Designing a minibinder against GlcG

The target was the bacterial protein GlcG.

Target sequence: MNFSLATATTIAQETLLHGQRSGAAPLAVAVLDGGGHPIALMRSDGAGFLRTDIATAKAWGALGMGEPSAQLAIRAQKNPEFFTSLAQVSGGRIALAAGGVLCQGVNGEILGAVGVSGDTADADERCAIAGIQAAGLTAIGGPR

Starting binder sequence: SDEDEDEAEDDAYIANFLRFFAKEPRFREEAEKILELMRKGGKAARKEYTQKFLELLAEFVAAQ

This is the structural model for those sequences.
């Protein structure tokens, strides 16, 4: 089962709203379905032009590797040779920083992923988690 | 033992990504061959299946 457009739009809007309310720098958000295809891409006014690409790459890498990008970032610090090769071969489709969060449905299935870029990696992740939760879904983020 | 834990984590990420590739019919056969190599070849095959995985990732990305 994949996100509907309505659900993806809600997640994206609530993600950006949480950033605004918490004082974050302007953000970009990407919501991908379970196959890694974008459903919704949104950018707050003033967010840099690369932020949408980075947000997408955080979400895509998380889906492909099965872990939130915060956990991938931790692993990359421990094994930089493998993760350098991975990032290089991916051609920018994998970003190894927090802010890519898996979205789980009520039956435990992975529906897709949300990626955020624009502030610190931790702030990006908190916004993605908040957006997913505002839509009534479970967020799988990195260790607290 | 830290090397064994790191290798096991890397293998888990490779396997997850291969399962993701296998959702696409045109990549399914090769992804499953690599998964089988991982299961049957163990540590001795790690260099080979890691290289095959990276090659498949490059092909997958290029096809998007």
């Amino acid at each position: 089962m994949n996100f509907s457009l309505a659900t993806a739009t809600t997640i994206a809007q609530e993600t950006l709203l949480h950033g605004q309310r918490s004082g974050a720098a302007p953000l970009a958000v990407a919501v991908l379905d379970g196959g890694g295809h974008p459903i919704a891409l949104m950018r707050s006014d003033g967010a840099g032009f690369l932020r949408t690409d980075i947000a997408t790459a955080k979400a895509w890498g998380a889906l492909g590797m099965g872990e939130p990008s915060a956990q991938l970032a931790i692993r990359a610090q421990k094994n930089p040779e493998f993760f350098t090769s991975l990032a290089q071969v991916s051609g920018g489709r994998i970003a190894l920083a927090a802010g890519g969060v898996l979205c789980q449905g009520v039956n435990g299935e992975i529906l897709g992923a949300v990626g955020v870029s624009g502030d610190t990696a931790d702030a990006d992740e908190r916004c993605a988690i908040a957006g997913i939760q505002a839509a009534g879904l479970t967020a799988i983020g990195g260790p607290r | 033992s830290d090397e064994d834990e790191d290798e096991a984590e890397d293998d888990a990420y490779i396997a997850n990504f291969l399962r993701f590739f296998a959702k696409e019919p045109r990549f399914r056969e090769e992804a499953e061959k690599i998964l089988e190599l991982m299961r049957k070849g163990g540590k001795a095959a790690r260099k080979e299946y890691t290289q095959k995985f990276l090659e498949l990732l490059a092909e997958f990305v290029a096809a998007q």

All structures and binding outcomes described here were computed rather than measured.

1. The change N16->T, in the binder's first helix, came out behind the starting design in the prediction. The asparagine had rested against target M65 and hydrogen-bonded to its backbone. Threonine is shorter and branches close to the main chain, so it may have been unable to make that bond, although the variant could not be placed reliably enough to tell. The starting design remained the incumbent.

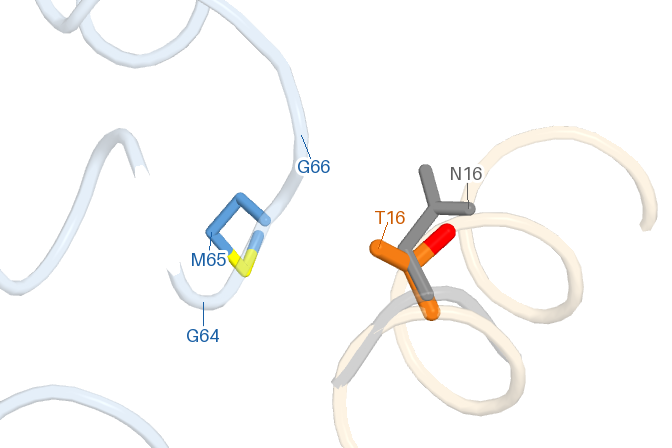
N16->T near target G64, M65 and G66, with the old side chain in gray, the new one in orange and target residues in blue. These views use one predicted model apiece and draw its polar contacts as dashes; the text follows the consensus of the predictions, so the two can differ.

2. With F20->Y, also in the first helix, predicted affinity stayed about level. The phenylalanine had lain against target G35, W60 and G64. Tyrosine kept only G64 of these and added a hydrogen bond to the backbone of target G34, while binder K23 lost its own bond to that residue. Gains and losses apparently cancelled, and the change was not kept.

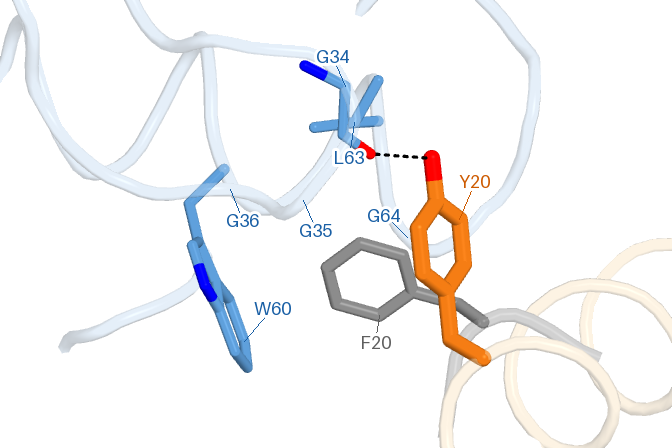
F20->Y beside target G34, G35, W60 and G64.

3. This variant combined D10->S and I14->R in the first helix with F53->V in the third, and was predicted to bind far more weakly. Binder D10 had formed a salt bridge with target R75 and a hydrogen bond with N79. All three original residues had touched target F82, and binder F53 also reached target L86. No dependable bound arrangement emerged. Losing a charge pair and disturbing a hydrophobic cluster were both plausible causes, but the blame could not be divided.

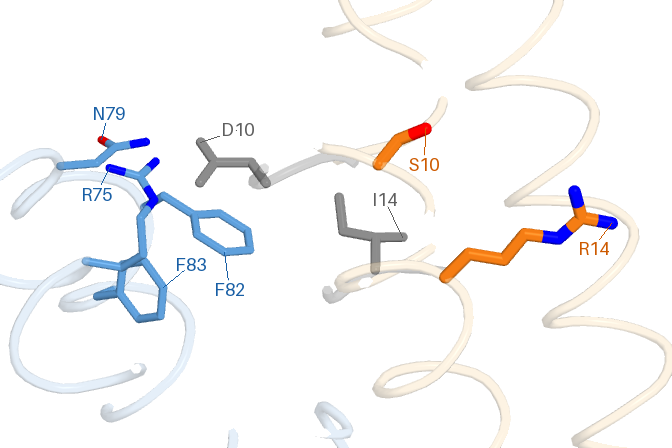
D10->S and I14->R near target R75, N79, F82 and F83, with the variant laid onto the earlier design's pose.

4. Together, D6->V and E9->I in the first helix and F60->Y in the third came out far behind in the prediction. Both acidic residues had engaged target R75, D6 through a backbone hydrogen bond and E9 through a salt bridge, while binder F60 had leaned on target W60. The variant's placement was uncertain. Removing negative charge near an arginine may have contributed, though none of these changes was tried alone.

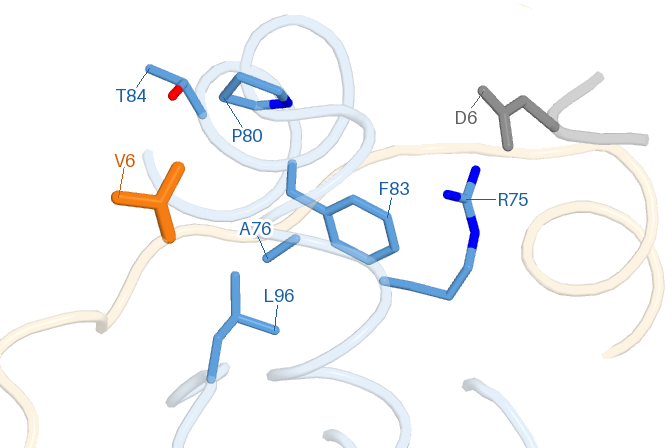
D6->V with target R75, A76, P80 and F83, the variant superimposed on the earlier design's pose.

5. L57->E, in the third helix, was predicted to be harmful. The leucine had sat against the nonpolar side chains of target W60 and V89. The variant's contacts could not be established, but a carboxylate is costly to remove from water, and this patch probably offered little in return. The starting design was still the incumbent.

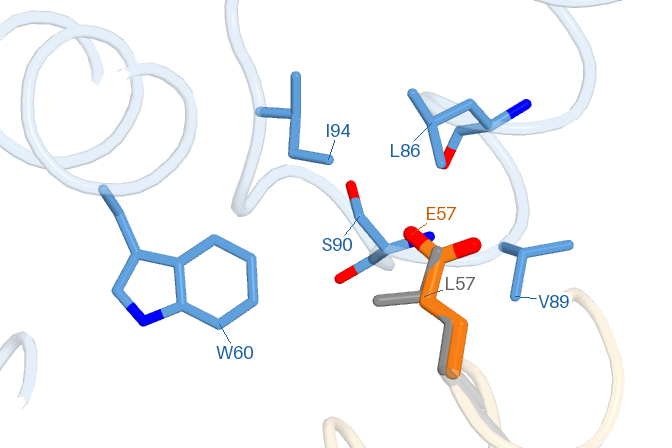
L57->E among target W60, L86, V89, S90 and I94.

6. At the neighbouring position, A58->K was predicted to be helpful. Alanine had only grazed target V89, whereas lysine settled against it. Lysine carries its charge at the end of a run of methylene groups, and this nonpolar stretch probably supplied the contact while leaving the charge free to stay in water. The variant became the incumbent.

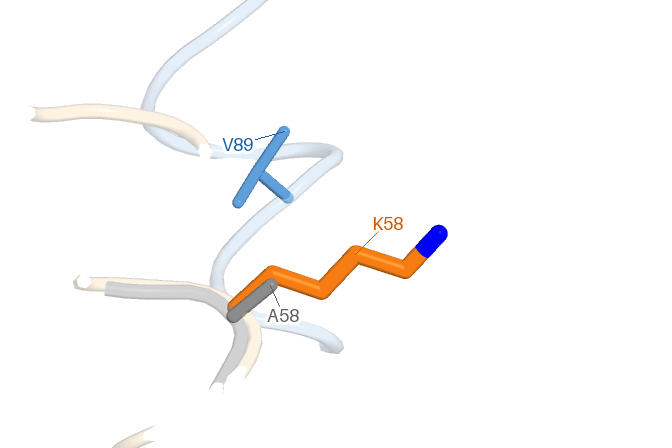
A58->K next to target V89.

7. With Y13->M, in the first helix, predicted affinity rose sharply. The tyrosine had contacted target M65, E67, L72, R75 and F83, and methionine retained all but R75. Elsewhere, binder L54 gained contact with target F82, while binder F20 and L57 lost theirs with target W60. A flexible, nonpolar chain may have fitted this largely hydrophobic site better than a rigid ring, but the contacts alone did not explain so large a gain. The new incumbent carried both M13 and K58.

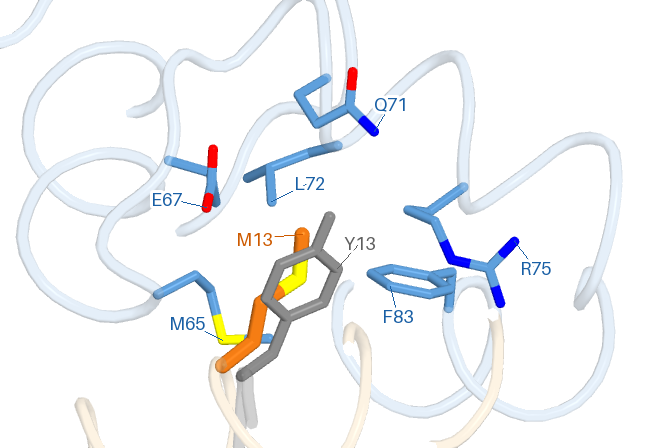
Y13->M surrounded by target M65, E67, L72, R75 and F83.

8. K23->R, further along the first helix, made no appreciable difference to the prediction. In this incumbent the lysine had no lasting hold on the target, and arginine reached the backbone of target G34 with a hydrogen bond. Such a bond may be worth little when it merely replaces one to water. The incumbent kept its lysine.

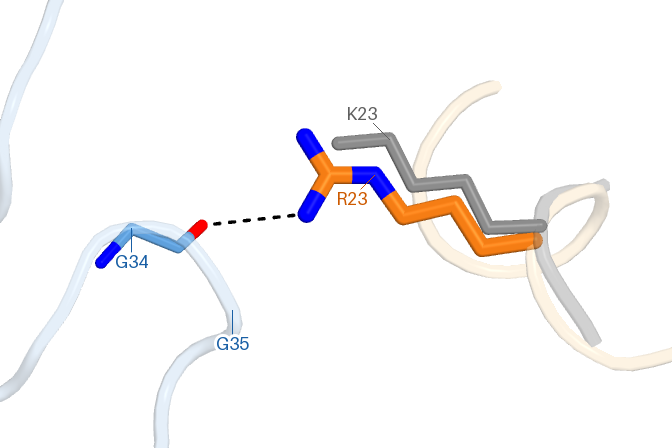
K23->R beside target G34 and G35.

9. The variant carrying F17->I, in the first helix, was predicted to bind far more weakly. Phenylalanine had contacted target W60, G64, M65 and I94, and its backbone had hydrogen-bonded to that of G64. Isoleucine held only M65, and the contacts of binder D6 and E9 around target R75 were also rearranged. The smaller, branched side chain apparently could not span the site that the ring had filled, and the change was dropped.

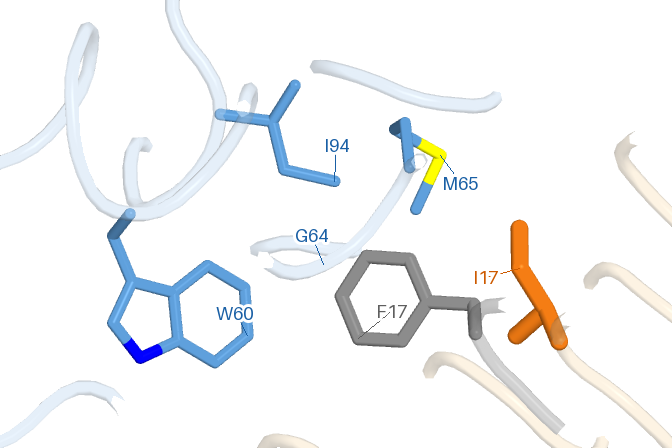
F17->I facing target W60, G64, M65 and I94.

10. Three first-helix changes, E9->L, F21->M and K23->R, jointly came out ahead in the prediction. Binder E9 had hydrogen-bonded to target Q71 and touched R75, but lay near the like charge of target E67. Leucine lay against all three without that repulsion. Binder position 21 made no consistent target contact before or after, and R23 bonded to the backbone of target G34. Since K23->R alone had been neutral, relief of the repulsion was a plausible explanation, but E9->L was never separated from F21->M. All three changes passed into the incumbent.

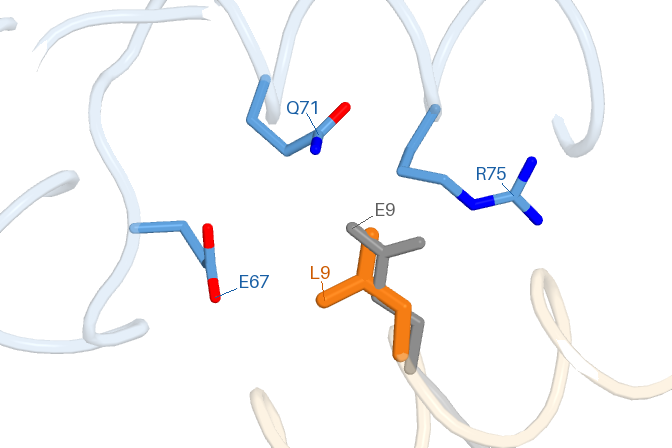
E9->L with target E67, Q71 and R75.

11. R23->V was predicted to be harmless, though no improvement. Valine gave up the hydrogen bond to target G34 and found no regular partner on the target, while binder F20 regained contact with target W60. As in variant 8, the bond to G34 seemed to count for little. R23 stayed in the incumbent.

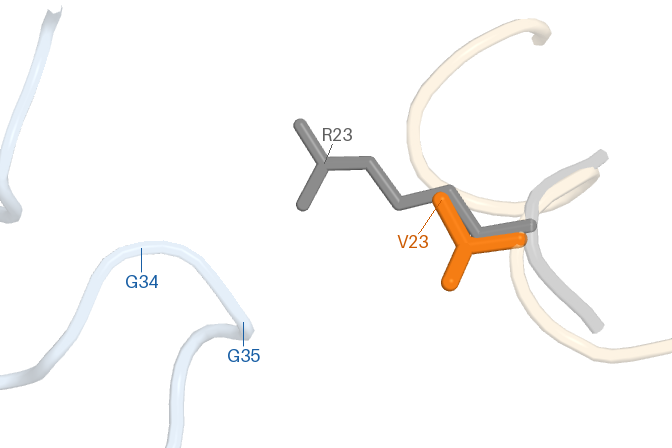
R23->V near target G34 and G35.

12. Predicted affinity fell with F17->W. Tryptophan preserved the contacts with target W60, G64, M65 and I94, as well as the backbone hydrogen bond to G64, so lost contacts did not account for the result. Taken with the isoleucine variant, it suggested a site that suited an aromatic ring but accommodated the bulkier indole less comfortably. F17 was retained.

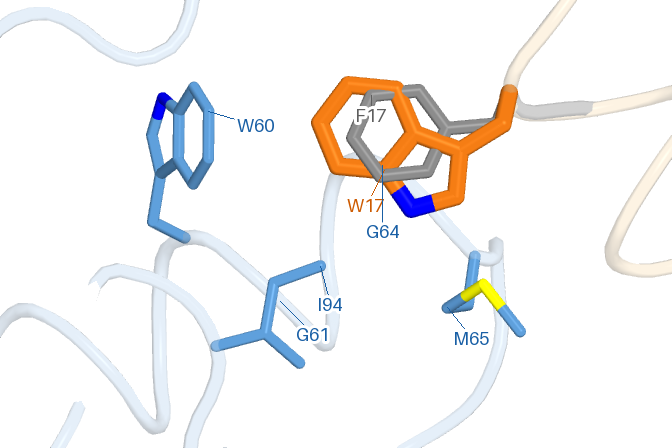
F17->W among target W60, G61, G64, M65 and I94.

13. At the same position, F17->R was predicted to be very harmful. The phenylalanine had been nestled among target W60, G64, M65 and I94, whereas the arginine variant yielded no trustworthy complex. A charged group was presumably a poor match for these nonpolar surroundings, and the incumbent stood.

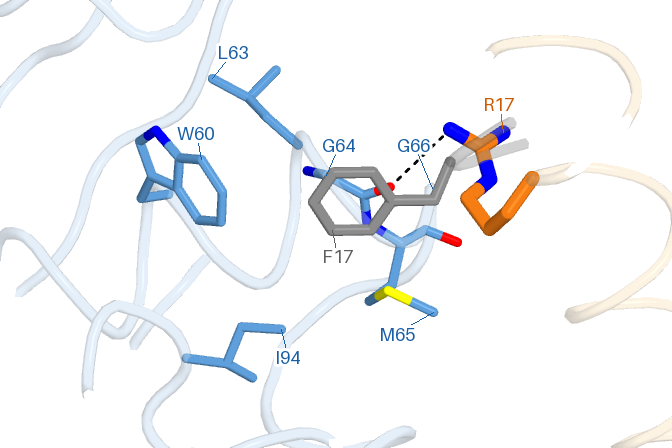
F17->R with target W60, G64, M65 and I94.

14. V61->A, late in the third helix, came out about even with the incumbent in the prediction. Valine had touched target W60 and S90. Alanine kept S90 and added a backbone hydrogen bond to target R93. Meanwhile, binder L57 picked up target L86 and binder N16 lost touch with target G66. The valine's extra bulk appeared dispensable, but the change was not carried forward.

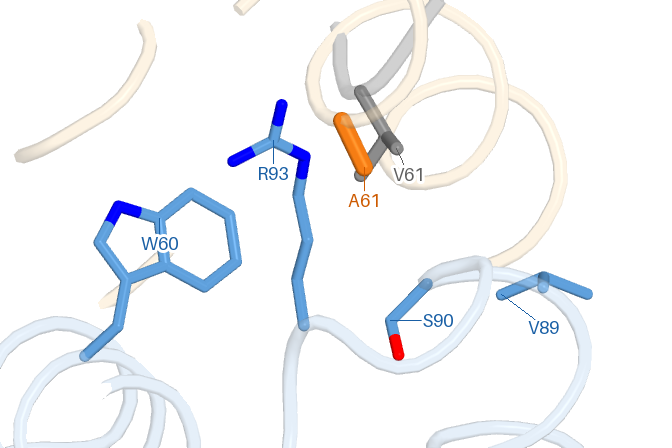
V61->A beside target W60, V89, S90 and R93.

15. With V61->L, the binder was predicted to bind more weakly. Leucine kept target W60 and S90 and reached R93 as well, so the contacts gave no evident reason for the decline. Given that alanine had been tolerated, the position may have had room only for a small side chain. The incumbent kept V61.

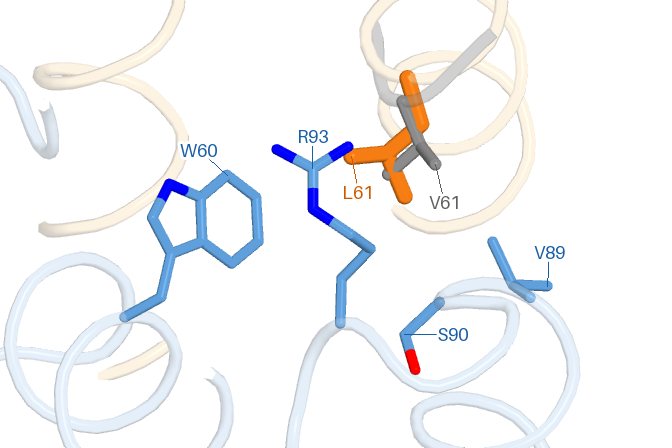
V61->L alongside target W60, V89, S90 and R93.

16. N16->F, in the first helix, came out far behind in the prediction. In the incumbent, the asparagine hydrogen-bonded to the backbone of target L63 and G64 and lay against M65 and G66. The variant could not be positioned with any certainty. A phenyl ring cannot donate those bonds, and together with the threonine result this pointed to a need for a compact polar group of suitable reach.

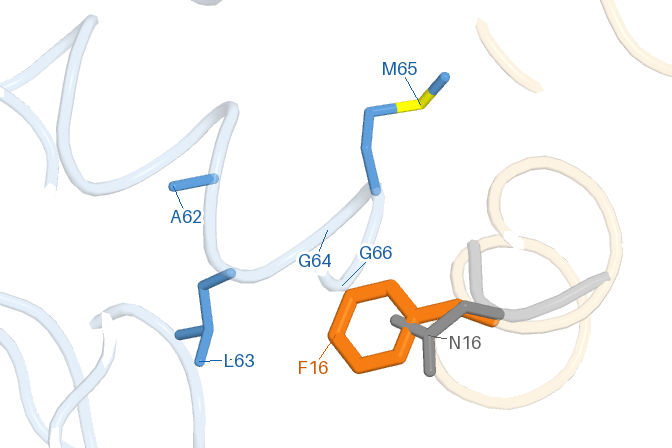
N16->F near target L63, G64, M65 and G66, with the variant overlaid on the earlier design's pose.

17. After F60->P, in the third helix, predicted affinity fell steeply. The ring had rested on target W60, whereas proline only brushed R93. The first helix was affected too: binder D6 lost its salt bridge to target R75 and binder L9 lost target E67, although binder M13 and F20 gained contacts. Proline lacks the backbone NH that a helix uses, so the cost may have reflected both a missing aromatic contact and a disturbed helix.

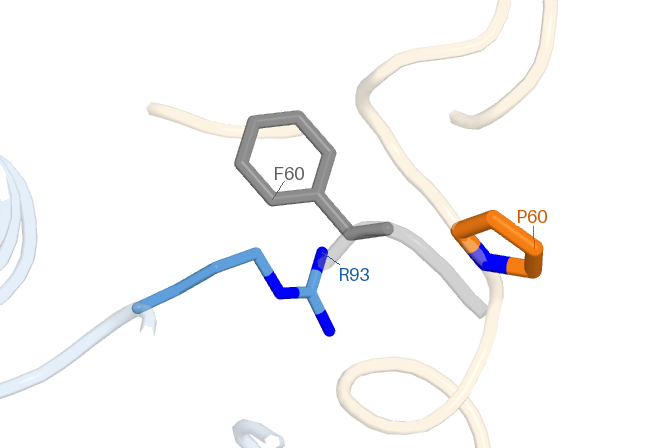
F60->P and target R93, with the old binder laid onto the new pose.

18. A variant joining N16->Q and F17->I in the first helix with L54->I in the third was predicted to bind far more weakly. Binder N16 and F17 had held the target around G64 and M65, while binder L54 had covered target F82, S85 and L86. The new contacts were too uncertain to interpret. F17->I had been very harmful alone in an earlier prediction and may have sufficed here, leaving the effects of the other two changes unknown.

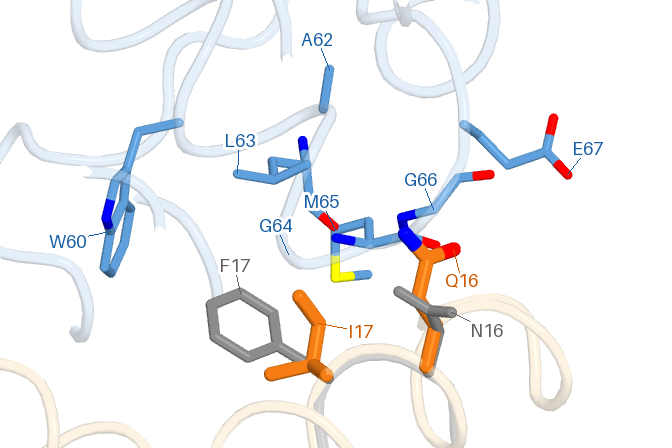
F17->I and N16->Q near target W60, L63, G64 and M65, with the variant placed on the earlier design's pose.

The best design overall was variant 10, which carried E9->L, Y13->M, F21->M, K23->R and A58->K. It was predicted to bind far more tightly than the starting design, and its interface was modelled with confidence.

Final binder sequence: SDEDEDEALDDAMIANFLRFMAREPRFREEAEKILELMRKGGKAARKEYTQKFLELLKEFVAAQ

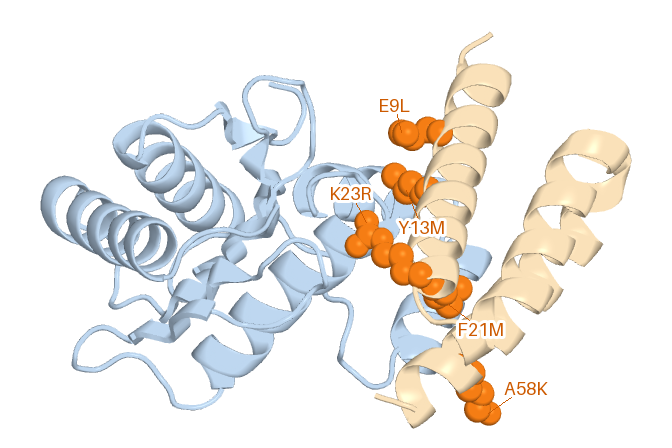
The whole final complex, with the target in pale blue, the binder in pale orange and the side chains that differ from the start as orange spheres.

Along the binder's first helix, the predictions favored phenylalanine at 17 against target W60, G64, M65 and I94, and asparagine at 16 to bond with the nearby target backbone. At 13, facing target M65, L72 and F83, they strongly preferred flexible methionine to tyrosine. The best design kept acidic D6 and D10 paired with target R75 and had an uncharged leucine at 9 beside target E67, although these positions were changed only in combinations.

Along the third helix, the favored design presented a mostly nonpolar face. Binder F53, L54 and L57 covered the target's F82, L86 and V89 patch, the long chain of K58 also reached target V89, and F60 met target W60. A small residue sufficed at binder position 61, and positions 20 and 23 tolerated the replacements tried. The predictions argued against charge at binder positions 17 or 57, a smaller branched chain or larger ring at 17, loss of the asparagine at 16, proline at 60 and extra bulk at 61.